Side-chain replacements in a nanobody designed against a bacterial DUF2914 protein

The target is a bacterial DUF2914 domain-containing protein, and the sequence used may represent one domain of it. The site consists mainly of β-strand residues, with a few from loops.

Target sequence: MRVEEIGEAVEVIALFHSGRLSPLKFRWRENVYRVMRIQGGWTTDEGLTRYHHFAVVAEGPDVYELSYNERGHDWRIEKVSLVG

Starting nanobody (VHH) binder: EVQLVESGGGLVQAGGSLRLSCAASGFISSNDIFYWYRQAPGKEREWVAAILSDGGTMYADSVKGRFTISRDNSKNTVYLQMNSLKPEDTAVYYCNVLKFGPPGPITNYWGQGTQVTVSS

Computed backbone of the complex, before any changes:
């Protein structure tokens, strides 16, 4: 398992449903990833800006950490955990 | 801090079965993801199986249908049931846990490994 810091902007299709935000797909470095499972979520604050973080799994056992900037409405990929 | 201890390895004849255990101590959450890896002599460590936070399981193609990962949250223990063992399954098997937060970096912990030897 390798955990790598990325910190890049990504495009995300997300759902707001019943007061809950859920990423559905994201595009990173020309690849499209369909979120198959959300493994966990948490929030962080930087000054007055809140970020929503999601640990997600696509089609393999790798884990992707996405963050949503509540103020700017933009998404980043912060970390990846690679099995292979 | 988390510690993982694998057990249940040993010598078994081809076609036999073994059950590996990974006992976790320290702070473990139901959201943590557990992996089994193995490393054969002279080879790179390779992923074998995963059990996700929602209980979903995934397997490497080389072990699908023969190996089963499971988790007992009451004992903080993860298992690998290995059936129809082959000589190519000979390796040191490692448990790994991937943890998420509290708010902060994703991190992981490794066990010391347990030797599995499959004789023909």
């Amino acid at each position: 398992m390798r955990v790598e810091e990325i910190g890049e902007a990504v495009e995300v299709i997300a759902l707001f449903h019943s007061g809950r935000l859920s990423p559905l797909k994201f595009r990173w470095r020309e690849n499209v990833y369909r979120v198959m499972r959300i493994q966990g979520g948490w929030t962080t604050d930087e000054g007055l800006t809140r970020y929503h973080h999601f640990a997600v799994v696509a089609e393999g056992p790798d884990v992707y950490e996405l963050s949503y900037n509540e103020r700017g409405h933009d998404w980043r990929i912060e970390k990846v955990s690679l099995v292979g | 801090e988390v510690q993982l201890v694998e057990s249940g390895g040993g010598l078994v004849q081809a076609g036999g079965s073994l059950r590996l255990s990974c006992a976790a101590s320290g702070f473990i959450s139901s959201n943590d993801i557990f992996y089994w890896y193995r490393q054969a002599p002279g080879k790179e460590r390779e992923w074998v199986a995963a059990i996700l936070s929602d209980g979903g399981t995934m397997y490497a193609d080389s072990v699908k249908g023969r190996f089963t990962i499971s988790r007992d949250n009451s004992k903080n223990t993860v298992y690998l049931q290995m059936n129809s063992l082959k000589p190519e399954d000979t390796a040191v098997y490692y448990c790994n846990v991937l943890k998420f937060g509290p708010p902060g970096p994703i991190t992981n912990y490794w066990g010391q490994g347990t030797q599995v030897t499959v004789s023909s």

All structures and outcomes here come from computational assessment of the interface, not from experiment. Each trial makes one binder replacement in the template, which is the best design so far, and is compared with it.

Trial 1, Y35N in CDR1, is expected to reduce affinity greatly. Binder Tyr35 lies against target Met1 and Val83 and hydrogen-bonds to the backbone of target Pro61. Asparagine is probably too short to do the same, and the variant cannot be placed reliably.

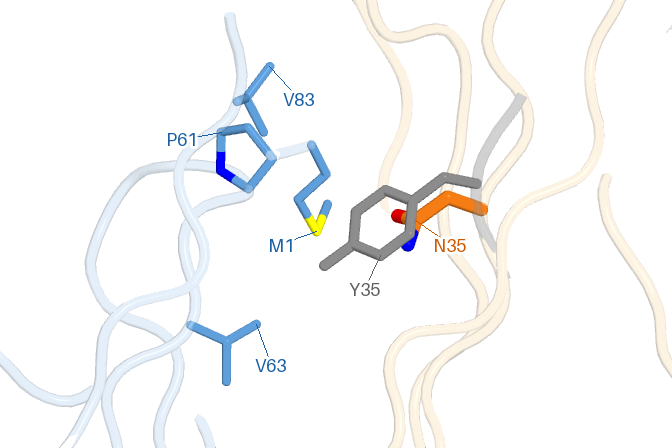
Y35N beside target Met1, Pro61, Val63 and Val83, with the old side chain gray, the new one orange and target residues blue. Each close-up shows one of several predicted models, with close polar atoms joined by dashes; the text goes by what most predictions agree on, which may be fewer bonds.

With L98G in CDR3, trial 2, the modelled interface deteriorates sharply. Leucine rests on target Met1, Val63 and Ser81, whereas glycine only grazes Met1, probably leaving a gap. Binder Phe100 gains contact with target Met1, but hydrogen bonds to target Pro61 and Gln39 are lost.

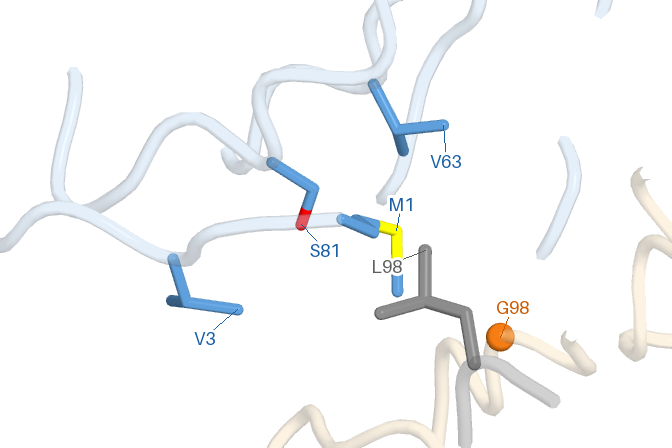
L98G with target Met1, Val3, Val63 and Ser81.

Trial 3 introduces A50P in CDR2, and predicted affinity falls steeply. Both residues merely brush target Pro61, so the contacts do not explain the result. Proline may distort the binder backbone here.

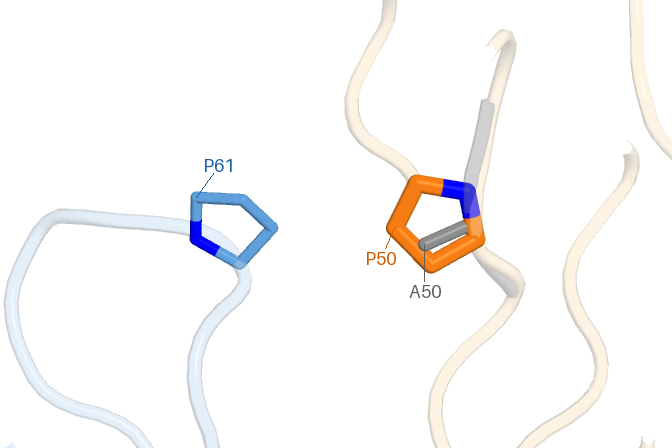
A50P with target Pro61.

In trial 4, Y35F is expected to reduce affinity severely. Phenylalanine retains the ring but lacks the hydroxyl, and no dependable binding arrangement emerges. This suggests that the hydrogen bond to the backbone of target Pro61 helps anchor the binder.

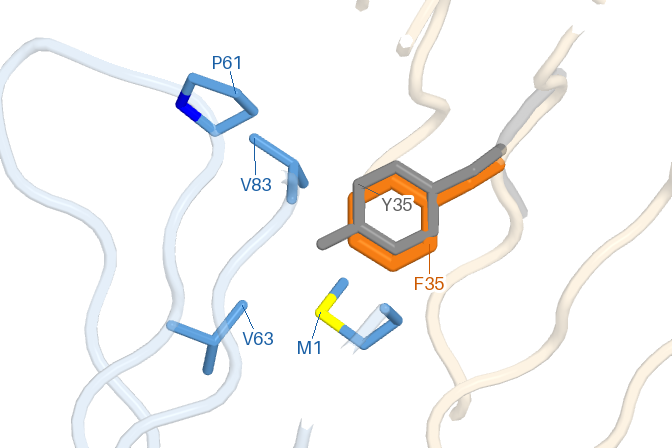
Y35F with target Met1, Pro61, Val63 and Val83.

Trial 5, M58L in CDR2, leaves predicted affinity about the same. Methionine covers target loop residues Gly60 and Pro61, and leucine keeps the Pro61 contact, which apparently suffices. The template retains methionine.

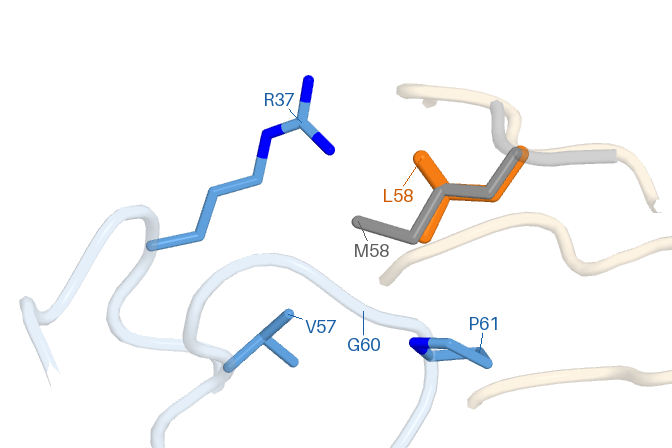
M58L with target Arg37, Val57, Gly60 and Pro61.

After S53F in CDR2, trial 6, the modelled interface deteriorates. Serine hydrogen-bonds with target Gln39 through side chain and backbone, while the bulky, nonpolar phenylalanine finds no lasting contact. A hydrogen bond from binder framework Tyr37 to target Val83 also disappears.

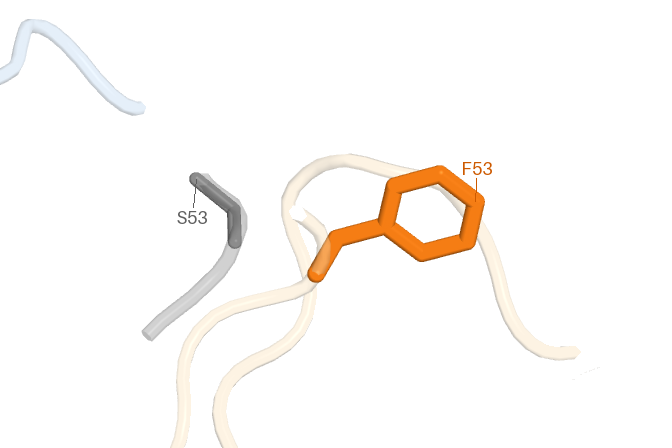
S53F, with the old binder laid onto the new pose and no target residue near enough to draw.

The neighbouring replacement D54G, trial 7, is expected to reduce affinity. Aspartate forms a salt bridge with target Arg37, which glycine scarcely reaches. Binder Leu52 and Ser53 also lose contacts with target Gln39, perhaps because glycine loosens CDR2.

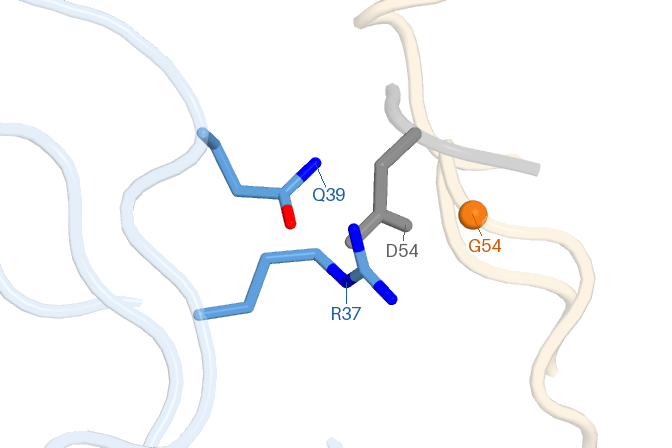
D54G with target Arg37 and Gln39.

Trial 8 makes I106L in CDR3, with no appreciable change in predicted affinity. Isoleucine meets target Val3 and Lys79, and leucine adds Val63, Glu65 and Val80. The gain may be offset as binder Tyr37 loses its hydrogen bond to target Val83 and binder Leu52 leaves target Arg37. The template is unchanged.

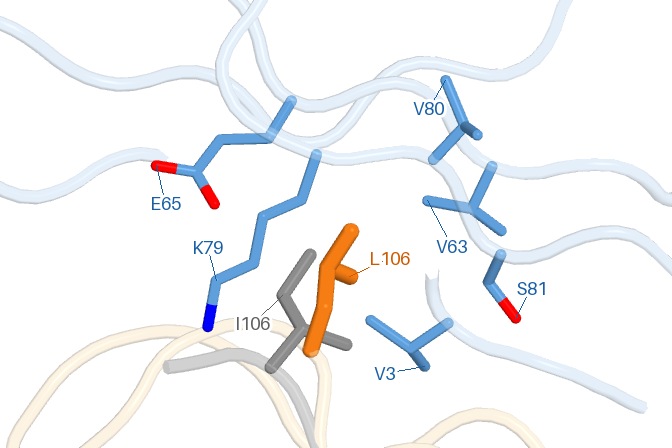
I106L with target Val3, Val63, Glu65, Lys79, Val80 and Ser81.

With P105S in CDR3, trial 9, the modelled interface improves. Proline hardly reaches target Lys79, whereas the small, polar serine sits against it and forms a hydrogen bond. This appears to outweigh the loss of the bond from binder Tyr37 to target Val83 and of packing between binder Leu52 and target Gln39. The variant becomes the template.

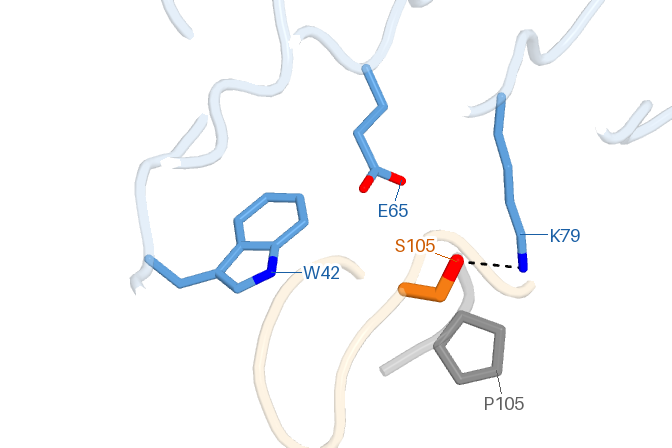
P105S with target Trp42, Glu65 and Lys79.

Trial 10, P103R in CDR3, is predicted to be neutral. Neither proline nor arginine engages the target consistently, and added packing by binder Leu52 and Ile106 brings no evident benefit. The replacement is not kept.

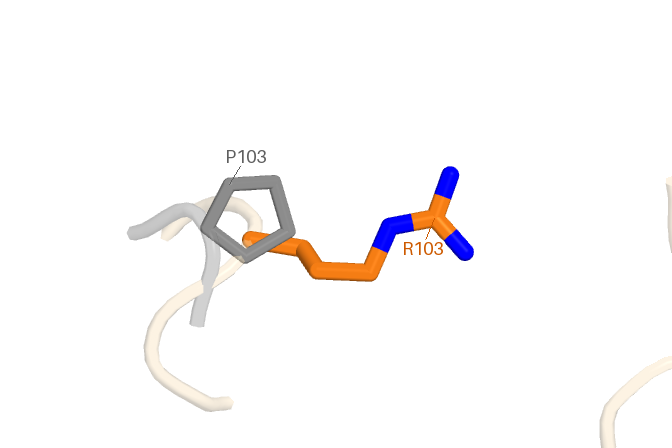
P103R, with no target residue near enough to draw.

In trial 11, A50G is expected to reduce affinity. Removing the methyl group ends a marginal contact with target Pro61. Because proline also fares poorly, alanine may matter more for local binder structure than for direct contact.

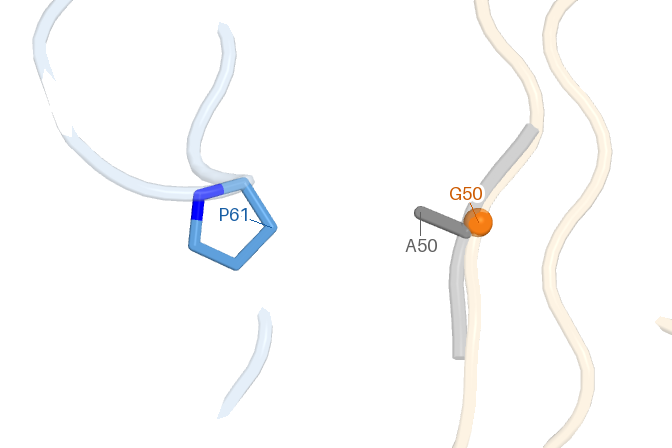
A50G with target Pro61.

Trial 12 applies I106L to the current template and is expected to enhance affinity. Isoleucine here contacts target Val3 and Glu65, and leucine extends to Lys79 and Val80. Binder Ser105 gains packing against target Trp42 and a backbone hydrogen bond to target Lys79, while binder Tyr37 recovers its bond to target Val83. Since the same replacement is neutral in trial 8, its benefit appears to depend on P105S. Both are carried forward.

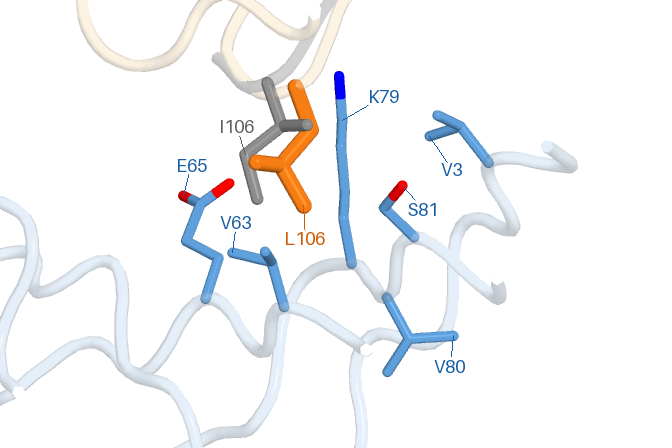
I106L with target Val3, Val63, Glu65, Lys79, Val80 and Ser81.

Trial 13 introduces D54P, and the modelled interface improves. Proline gives up the salt bridge and only skims target Arg37, and binder Tyr37 and Ser53 lose hydrogen bonds. In exchange, binder Leu52 settles against target Arg37 and the backbone of binder Asn31 bonds to target Gln39. Glycine also forfeits the salt bridge but fares worse in an earlier template, so proline may help by holding CDR2 in a favorable shape. D54P joins the template.

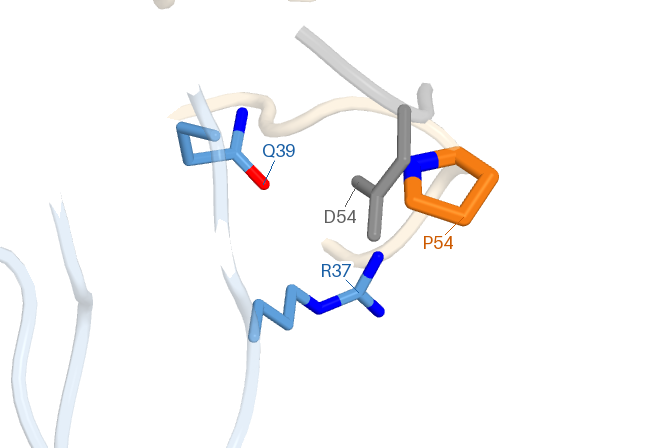
D54P with target Arg37 and Gln39.

For M58I, trial 14, predicted affinity is essentially unchanged. Isoleucine covers target Gly60 and Pro61 as methionine does, suggesting that this loop accepts several aliphatic shapes. Methionine stays.

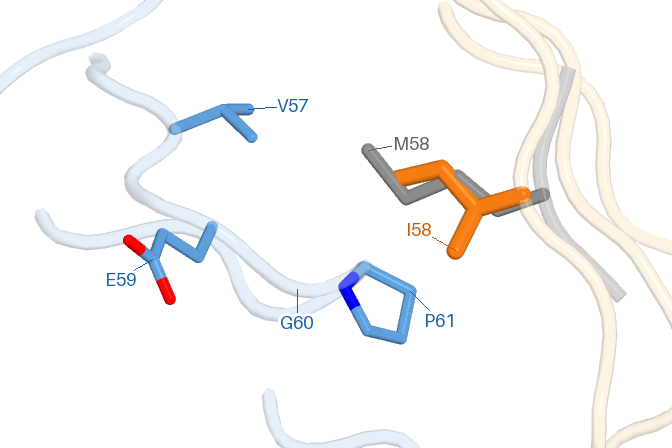
M58I with target Val57, Glu59, Gly60 and Pro61.

Y35L, trial 15, is expected to reduce affinity greatly. Tyrosine contacts target Met1, Pro61 and Val83 and bonds to the Pro61 backbone, whereas the leucine variant has no reliable placement. As with phenylalanine, hydrophobicity alone appears insufficient.

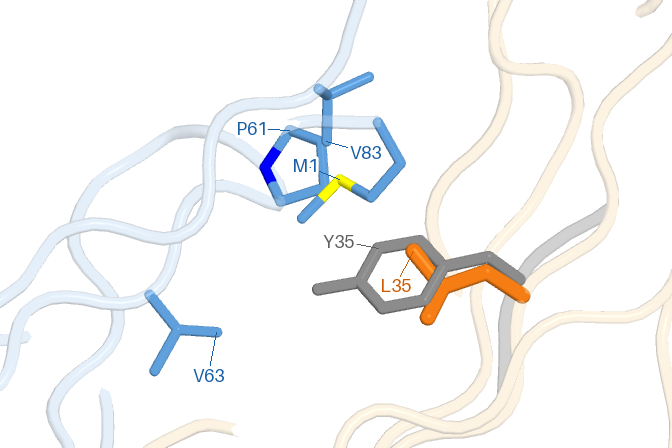
Y35L with target Met1, Pro61, Val63 and Val83.

Trial 16 makes L98D, and the modelled interface deteriorates severely. Leucine lies against target Val63 and Ser81, but with aspartate the binder's position becomes uncertain. Burying a charge on this largely nonpolar patch is probably costly and, like glycine, removes hydrophobic bulk.

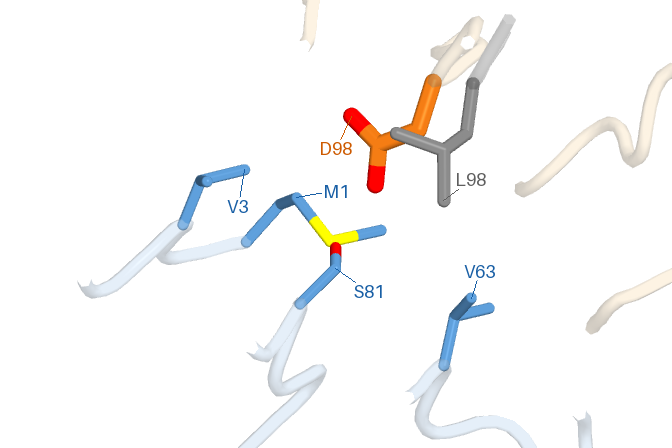
L98D laid onto the template's pose, with target Met1, Val3, Val63 and Ser81.

In trial 17, S105I causes a large drop in predicted affinity. Serine touches target Trp42 and hydrogen-bonds to target Glu65 and Lys79. Isoleucine keeps the Trp42 contact but bonds only through its backbone, to Lys79. Binder Gly104 also loses its bond to that lysine, and binder Leu106 leaves target Glu65. A small hydroxyl side chain seems better suited to this charged pair.

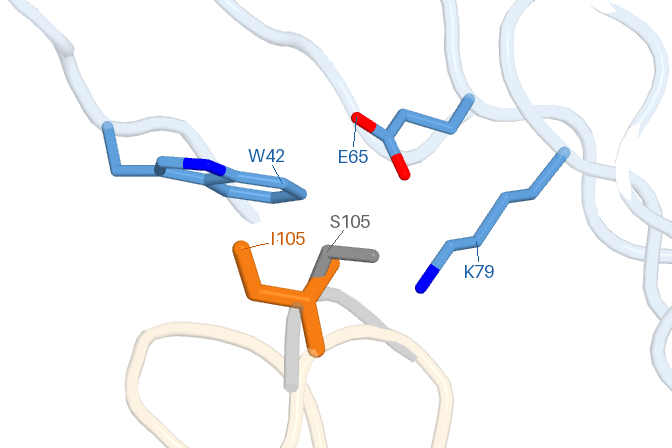
S105I with target Trp42, Glu65 and Lys79.

The best design overall carries D54P, P105S and I106L. Its interface is modelled with confidence, and its predicted affinity is far above that of the starting nanobody.

Final sequence: EVQLVESGGGLVQAGGSLRLSCAASGFISSNDIFYWYRQAPGKEREWVAAILSPGGTMYADSVKGRFTISRDNSKNTVYLQMNSLKPEDTAVYYCNVLKFGPPGSLTNYWGQGTQVTVSS

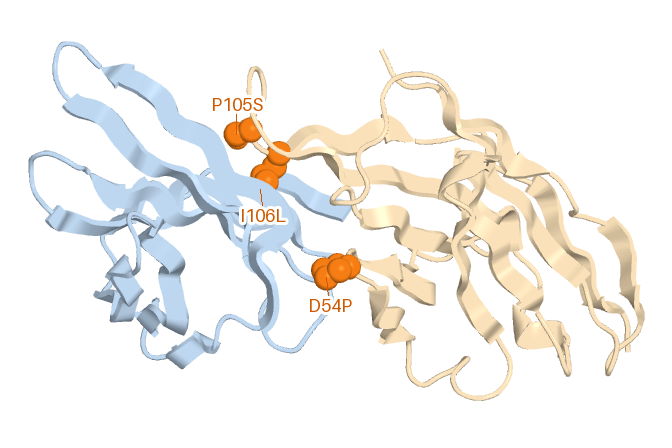
The final complex, with the target pale blue, the binder pale orange and the side chains changed by D54P, P105S and I106L as orange spheres.

For this target, the predictions favor a hydrophobic core flanked by well-placed hydrogen bonds. Binder position 35 calls for tyrosine, with its ring on target Met1 and Val83 and its hydroxyl at the backbone of target Pro61. Position 98 calls for nonpolar bulk, such as leucine, over target Val63 and Ser81. Further along CDR3, the predictions favor serine at 105, facing target Glu65 and Lys79, together with leucine at 106. Binder Tyr37, Trp47, Leu52, Phe100 and Trp110 also pack against the target, but their importance is untested.

In CDR2, the predictions favor alanine at 50, serine over phenylalanine at 53, and proline at 54, even at the cost of a salt bridge. Binder position 58 tolerates methionine, leucine or isoleucine, and 103 accepts proline or arginine. The models disfavor losing the tyrosine hydroxyl at 35, placing glycine at 50, 54 or 98, and introducing proline at 50, a negative charge at 98 or a branched hydrophobic side chain at 105.